Q: The target is a DUF721 domain-containing protein from Inhella: MSGPRYLHRPLRPTVPAAVPVSQALQAHAGLVHLTQMAQAAQARLTTVKKGLPVSMHGSLVAGAVDEEGWTLLVTSAAAAAKLRQFQPQLQALLQARFGPGLLRIKRTV

The starting design is a 68-residue minibinder: MEEEEENLEGESIDRILLRKLRRLMSKLIPRLRYLKRNGIDEEEIRQIESVLKQAKERYRKYASKLYQ

The two are predicted to dock like this:
């Protein structure tokens, strides 16, 4: 193309090079982020299960972790209602391990 | 007429990951074609191919979990 970036010794400070950021580099960072999201969600699910009877474990599905907290999904309205009674205790358990955050209990399809 | 019925329903992490992986791949595939067609930036081509391979592997992993 052109060769505007062959100058590697400017006489005075400038902003970083005008070369566009690699799309491969950005996409790889995106892929790493998605892996971290998956791991964070699974870690929270594992922790929540420690605070619940084994009989309830099968109705739980991991949701997303975001800056506000974490979503725990349940497969039925009955399980959701029961879990909401435990929400303060489960939230405290998660906060003890992972720091501040809201536990949201929602149903999944 | 697909609406957000209630705040009580949510999306599993697996479905979220599938959607985000699909979006990532949909941005990269046209870029890869453009670079290959124009013979531009062989290193970028190789790196994009590597990321797409990894993304496709992850997509298959999460899809098989969701759909058996």
């Amino acid at each position: 193309m052109s060769g505007p970036r062959y100058l590697h010794r400017p006489l005075r400070p400038t902003v970083p090079a005008a070369v566009p950021v690699s799309q491969a580099l950005q996409a790889h960072a995106g892929l790493v982020h998605l892996t971290q999201m998956a791991q964070a969600a699974q870690a929270r699910l594992t922790t929540v299960k420690k605070g619940l009877p084994v009989s309830m474990h099968g109705s739980l599905v991991a949701g997303a972790v975001d800056e506000e907290g974490w979503t725990l999904l349940v497969t039925s309205a009955a399980a959701a209602a029961k879990l909401r009674q435990f929400q303060p205790q489960l939230q405290a358990l998660l906060q003890a391990r992972f720091g501040p955050g809201l536990l949201r209990i929602k149903r999944t399809v | 007429m697909e609406e957000e019925e209630e705040n009580l329903e949510g999306e599993s992490i697996d479905r979220i990951l599938l959607r985000k992986l699909r979006r990532l791949m949909s941005k990269l595939i046209p870029r890869l074609r453009y670079l290959k067609r124009n013979g531009i930036d062989e290193e970028e081509i190789r790196q994009i191919e590597s990321v797409l391979k990894q993304a496709k592997e992850r997509y298959r992993k999460y899809a098989s979990k969701l759909y058996q």

How does it sit?

A: Every structure and effect here is predicted; none comes from measurement. The binder's second and third helices lie along the target's helical stretch from Gln23 to Ala41, largely through hydrophobic side chains. Binder Gly10 and Ile13 make backbone hydrogen bonds with target strand residues Arg107 and Ala62, respectively. This design is the first incumbent, against which variants are judged.

Q: Are the binder swaps p.Leu21Trp + p.Val51Glu a help, a hindrance, or neither?

A: A large predicted hindrance. Trp21 adds target Leu31 to its Leu34 contact. Glu51 keeps valine's neighbors, reaches Leu31 and hydrogen-bonds to the target's His28 backbone. Added contacts don't explain the loss, though a charge beside Leu31 may be costly.

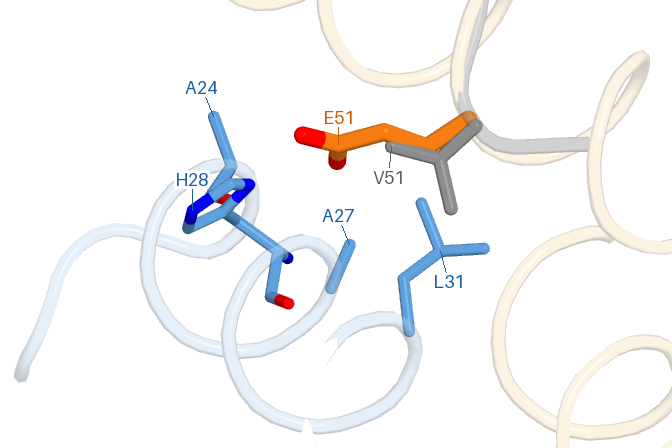
p.Val51Glu near target Ala27, His28 and Leu31, with the old side chain gray, the new one orange and target residues blue. In every panel, a dashed line is a polar contact in that particular model; the text follows the consensus of the predictions, so the two can differ.

Q: What consequence does p.Leu8Met + p.Arg31Val + p.Glu44Asp have?

A: Predicted binding weakens. Met8 loses leucine's faint contact, while Val31 still meets target Gln23. Asp44, perhaps too short, touches target Ala24 but loses glutamate's hydrogen bonds to Ser22 and the neighboring backbone.

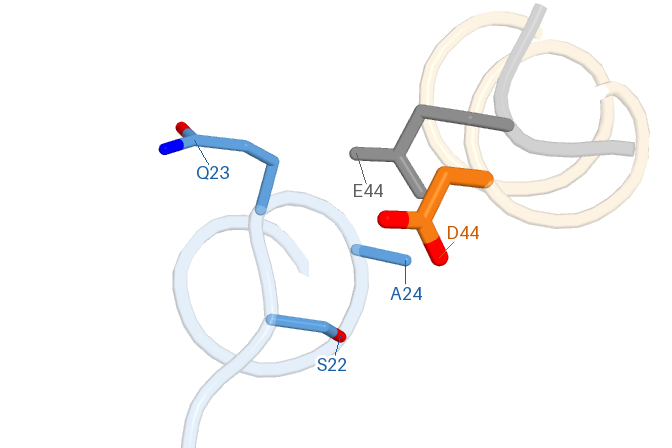
p.Glu44Asp near target Ser22, Gln23 and Ala24.

Q: What would you expect from p.Arg31Lys + p.Gln54Asp?

A: Probably no real change. Lys31 still rests against target Gln23, and Asp54 against target Leu31. The incumbent stays.

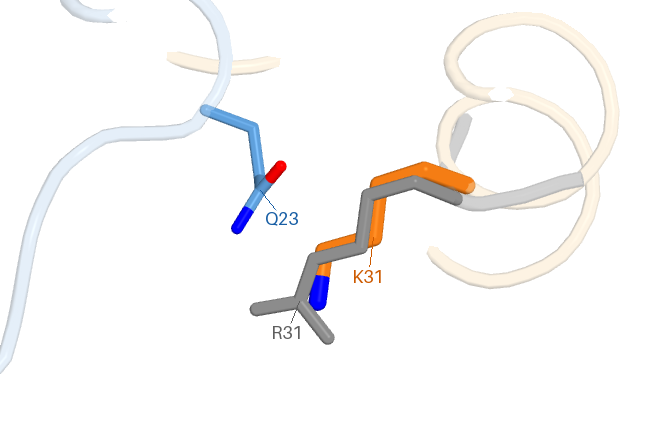
p.Arg31Lys beside target Gln23.

Q: Your verdict on p.Ile48Gln + p.Ala55Glu?

A: A severe hindrance in the prediction, with no reliable bound arrangement. Ile48 lay against target Ala24 and Ala55 grazed target Leu31, so both swaps bring polar groups to nonpolar spots.

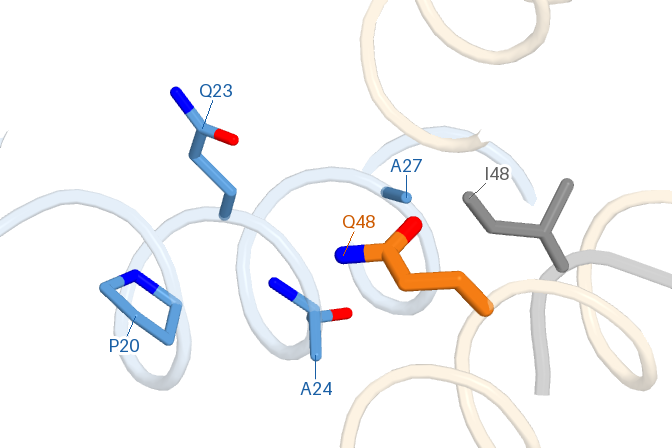
p.Ile48Gln near target Gln23, Ala24 and Ala27.

Q: How does p.Leu17Arg + p.Leu24Ile + p.Ile48Ser affect binding?

A: It is predicted to become much weaker, and the binder's placement is uncertain. The original residues covered target Leu34, Ala38, Ala27 and Ala24. Arginine and serine plausibly suit that greasy surface poorly.

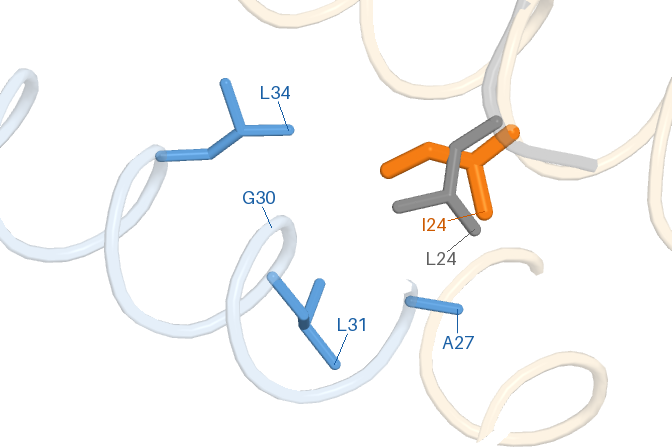
p.Leu24Ile overlaid on the incumbent's pose, near target Ala27, Gly30 and Leu31.

Q: What should p.Leu24Ile + p.Tyr62Trp do to binding?

A: Probably strengthen it. Ile24 keeps target Ala27 and adds Gly30. Where tyrosine only brushed target Ala38, the broader Trp62 ring covers Leu34, Thr35 and Ala38. Either could contribute, and both enter the new incumbent.

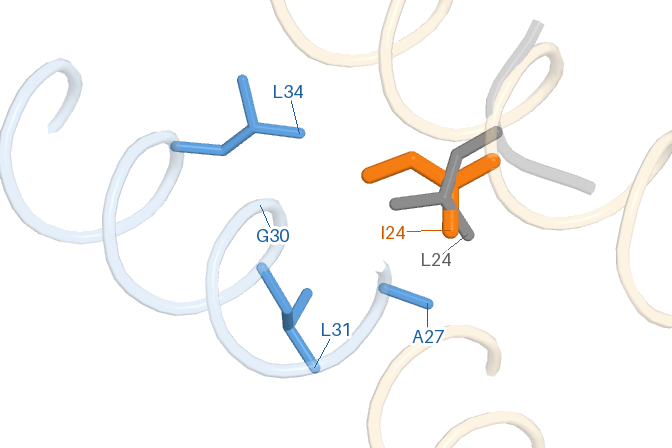
p.Leu24Ile near target Ala27, Gly30 and Leu31.

Q: Does p.Gly10Val + p.Ile13Thr + p.Ala55Ser help or hinder?

A: It hinders greatly in the model, leaving no trustworthy pose. Gly10 lay by target Arg107, Ile13 against Ala41, Ala62 and Gly63, and Ala55 near Leu31. Added bulk at the first or polarity at the others could be responsible.

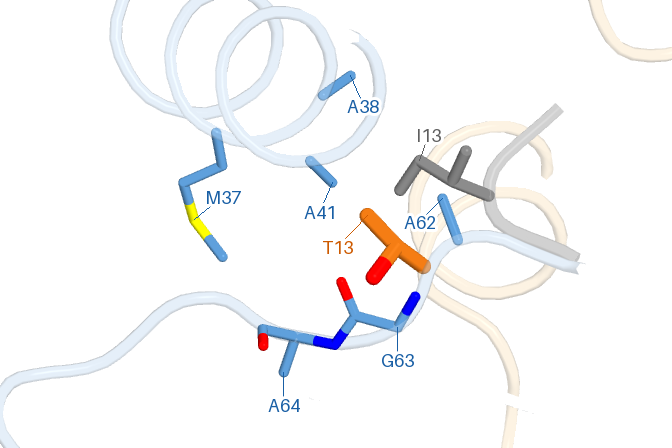
p.Ile13Thr near target Ala41, Ala62 and Gly63.

Q: What follows from p.Glu9Phe + p.Asp14Tyr + p.Arg58Leu?

A: Stronger predicted binding. Phe9 trades a salt bridge with target Lys106 for packing against Arg107 and Val109. Tyr14 hydrogen-bonds to target Gln42, where aspartate had no lasting contact. Leu58 keeps target Leu31 but gives up arginine's bond to Thr35. Binder Leu8 also gains a backbone bond to target Arg107. All three swaps join the incumbent.

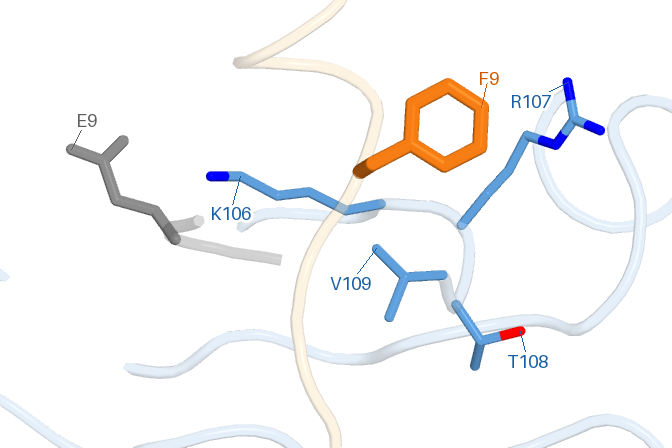
p.Glu9Phe near target Lys106, Arg107 and Val109.

Q: What do you expect of p.Leu8Glu + p.Phe9Glu?

A: Probably little change, so the incumbent stays. Glu9 regains the salt bridge to target Lys106, perhaps offsetting the lost ring packing and the backbone bonds that binder positions 8 and 10 made with target Arg107. Phe9 therefore seems replaceable.

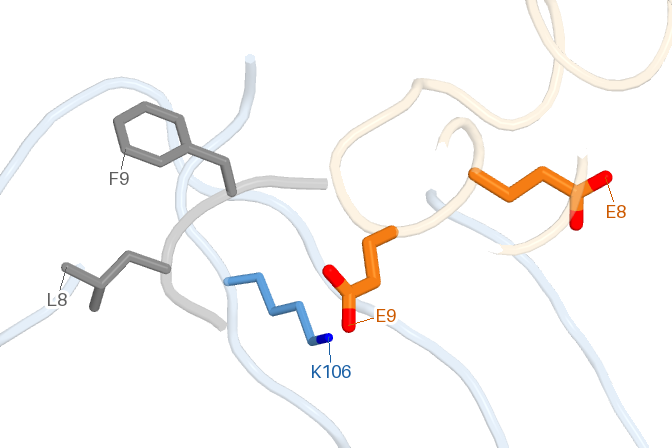
p.Leu8Glu + p.Phe9Glu with target Lys106.

Q: Is p.Ile13Leu + p.Leu28Lys + p.Ala55Glu a help or a hindrance?

A: A major computed hindrance. Leu13 keeps its backbone bond but exchanges target Ala64 for Ala38. Lys28 loses leucine's packing on target Gln23 and hardly reaches Ala27, while Glu55 only skims Leu31. Binder Ile24 and Val51 also lose target Leu31, suggesting that the charges unsettle this patch.

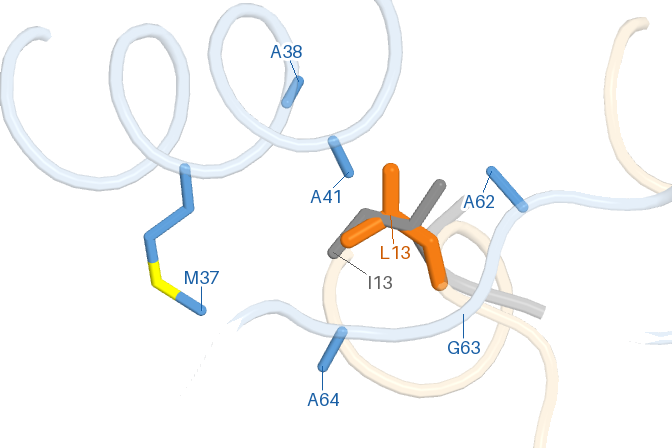
p.Ile13Leu near target Ala38, Ala41, Ala62 and Ala64.

Q: What consequence does p.Ile13Ala + p.Arg31Tyr have?

A: Modelled binding weakens. Tyr31 retains target Gln23. Ala13 keeps the backbone bond and target Gly63 but loses packing against Ala41, Ala62 and Ala64, so a methyl group seems too small here.

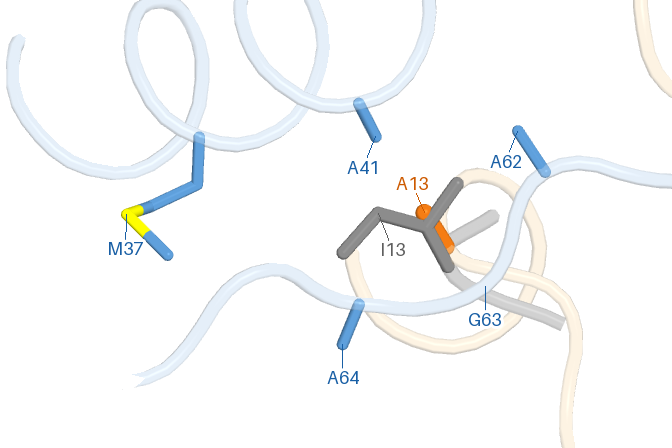
p.Ile13Ala near target Ala41, Ala62, Gly63 and Ala64.

Q: What would p.Gly10Leu + p.Lys27Asn do?

A: Probably weaken binding greatly; no dependable pose emerges. Lys27 scarcely met target Gln23, whereas Gly10 made backbone bonds with target Arg107 and Val109. Crowding by leucine is the likelier cause.

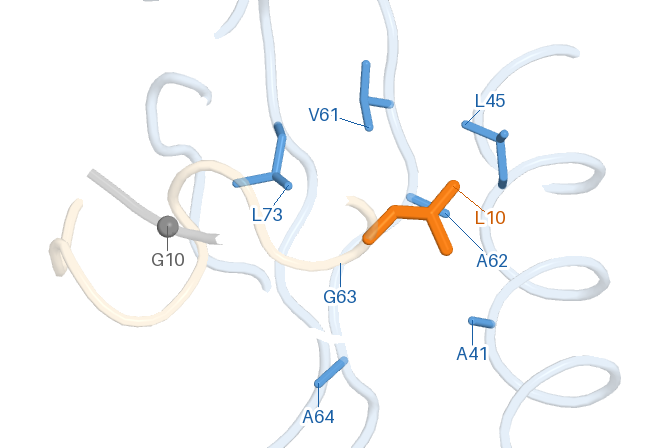
p.Gly10Leu overlaid on the incumbent's pose, near target Ala62, Gly63 and Leu73.

Q: Your verdict on p.Phe9Asp + p.Ile48Glu + p.Ala55Arg?

A: A large predicted hindrance, and the binder sits differently. Asp9 replaces ring packing with a salt bridge to target Lys106, Glu48 loses a faint contact with target Ala24, and Arg55 still meets target Leu31. Since an acid at position 9 was tolerated earlier, the other charges are more suspect.

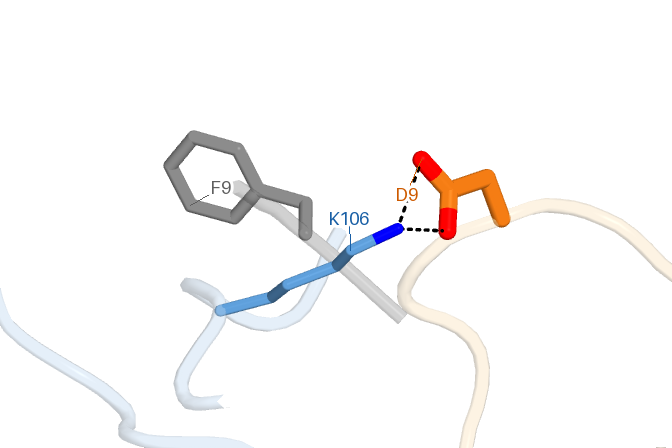
p.Phe9Asp beside target Lys106.

Q: How does p.Glu11Met + p.Leu58Phe affect binding?

A: It becomes far weaker in the prediction. Met11, like glutamate, only grazes the target. Phe58 extends from target Leu31 to Leu34, Thr35 and Ala38, but binder Leu8 and Phe9 lose their hold around target Arg107. The ring may compete with binder Trp62 and shift the fit.

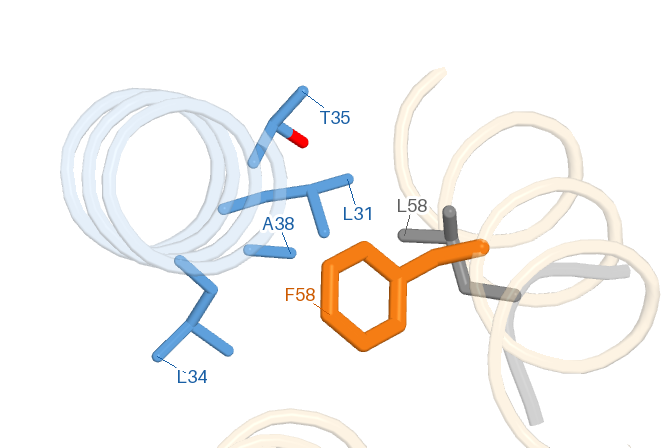
p.Leu58Phe near target Leu31, Leu34, Thr35 and Ala38.

Q: What do you expect of p.Gly10Val + p.Gln54Leu?

A: Probably weaker binding. Leu54 settles against target Leu31, which glutamine hardly reached. Val10 touches target Leu73 and Lys106, keeps the Arg107 backbone bond and bonds to Thr108, but loses Val109. Binder Leu8 loses its backbone bond too, so valine may distort the pairing.

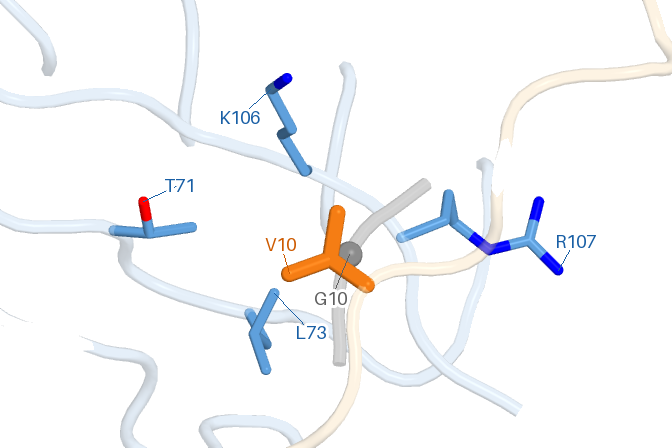
p.Gly10Val near target Leu73, Lys106 and Arg107.

Q: Does p.Phe9Glu + p.Ile13Gln + p.Trp62Tyr help or hinder?

A: It is predicted to hinder heavily. Glu9 again trades packing for the salt bridge to target Lys106. Gln13 keeps its backbone bond but turns from target Gly63 and Ala64 toward Met37 and Ala38. Tyr62 retains only target Ala38. Thinner hydrophobic coverage may explain the drop.

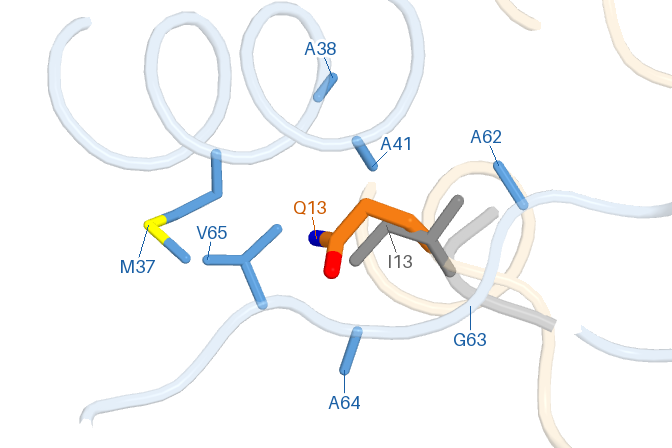
p.Ile13Gln near target Met37, Ala38, Ala41 and Ala62.

Q: What consequence does p.Ile13Gln + p.Leu28Pro + p.Arg31His have?

A: Much weaker predicted binding, with no credible placement. Position 13 loses its hydrophobic side chain, and proline may break the helix that held Leu28 and Arg31 against target Gln23.

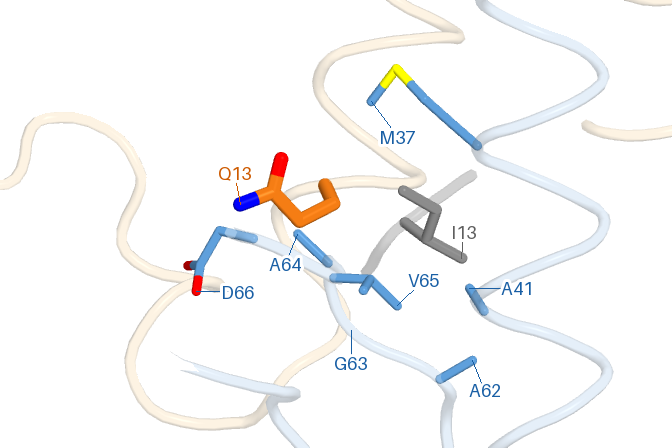
p.Ile13Gln overlaid on the incumbent's pose, near target Ala41, Ala62 and Gly63.

Q: Which design is best overall?

A: The incumbent carrying p.Glu9Phe + p.Asp14Tyr + p.Leu24Ile + p.Arg58Leu + p.Tyr62Trp, predicted to bind far better than the start, with a confidently modelled interface: MEEEEENLFGESIYRILLRKLRRIMSKLIPRLRYLKRNGIDEEEIRQIESVLKQAKELYRKWASKLYQ

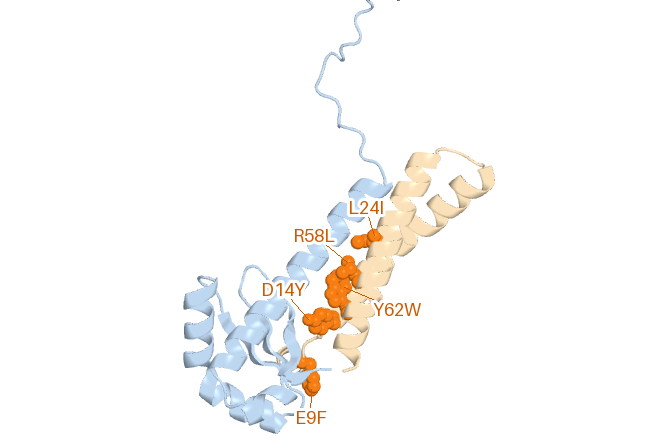
The final complex, with the target pale blue, the binder pale orange and changed side chains as orange spheres.

Q: What does this target want from a binder?

A: The predictions favor a well-fitted hydrophobic face against the target's helix: binder Leu17, Leu21, Ile24, Leu28, Val51, Leu58 and Trp62, with a small Ala55 beside target Leu31 and a nonpolar residue at 48. At the target's strands they favor Gly10 for backbone pairing and Ile13 for packing around Ala62. Binder Tyr14 offers a hydrogen bond to target Gln42, while position 9 accepts phenylalanine or glutamate, and 31 and 54 tolerate some polar alternatives.

Because swaps came in groups, these individual preferences are inferences. The predictions argue against side chains at 10, replacing Ile13, charged or polar residues at 17, 28, 48, 51 and 55, and large rings at 21 or 58, even when they add contacts.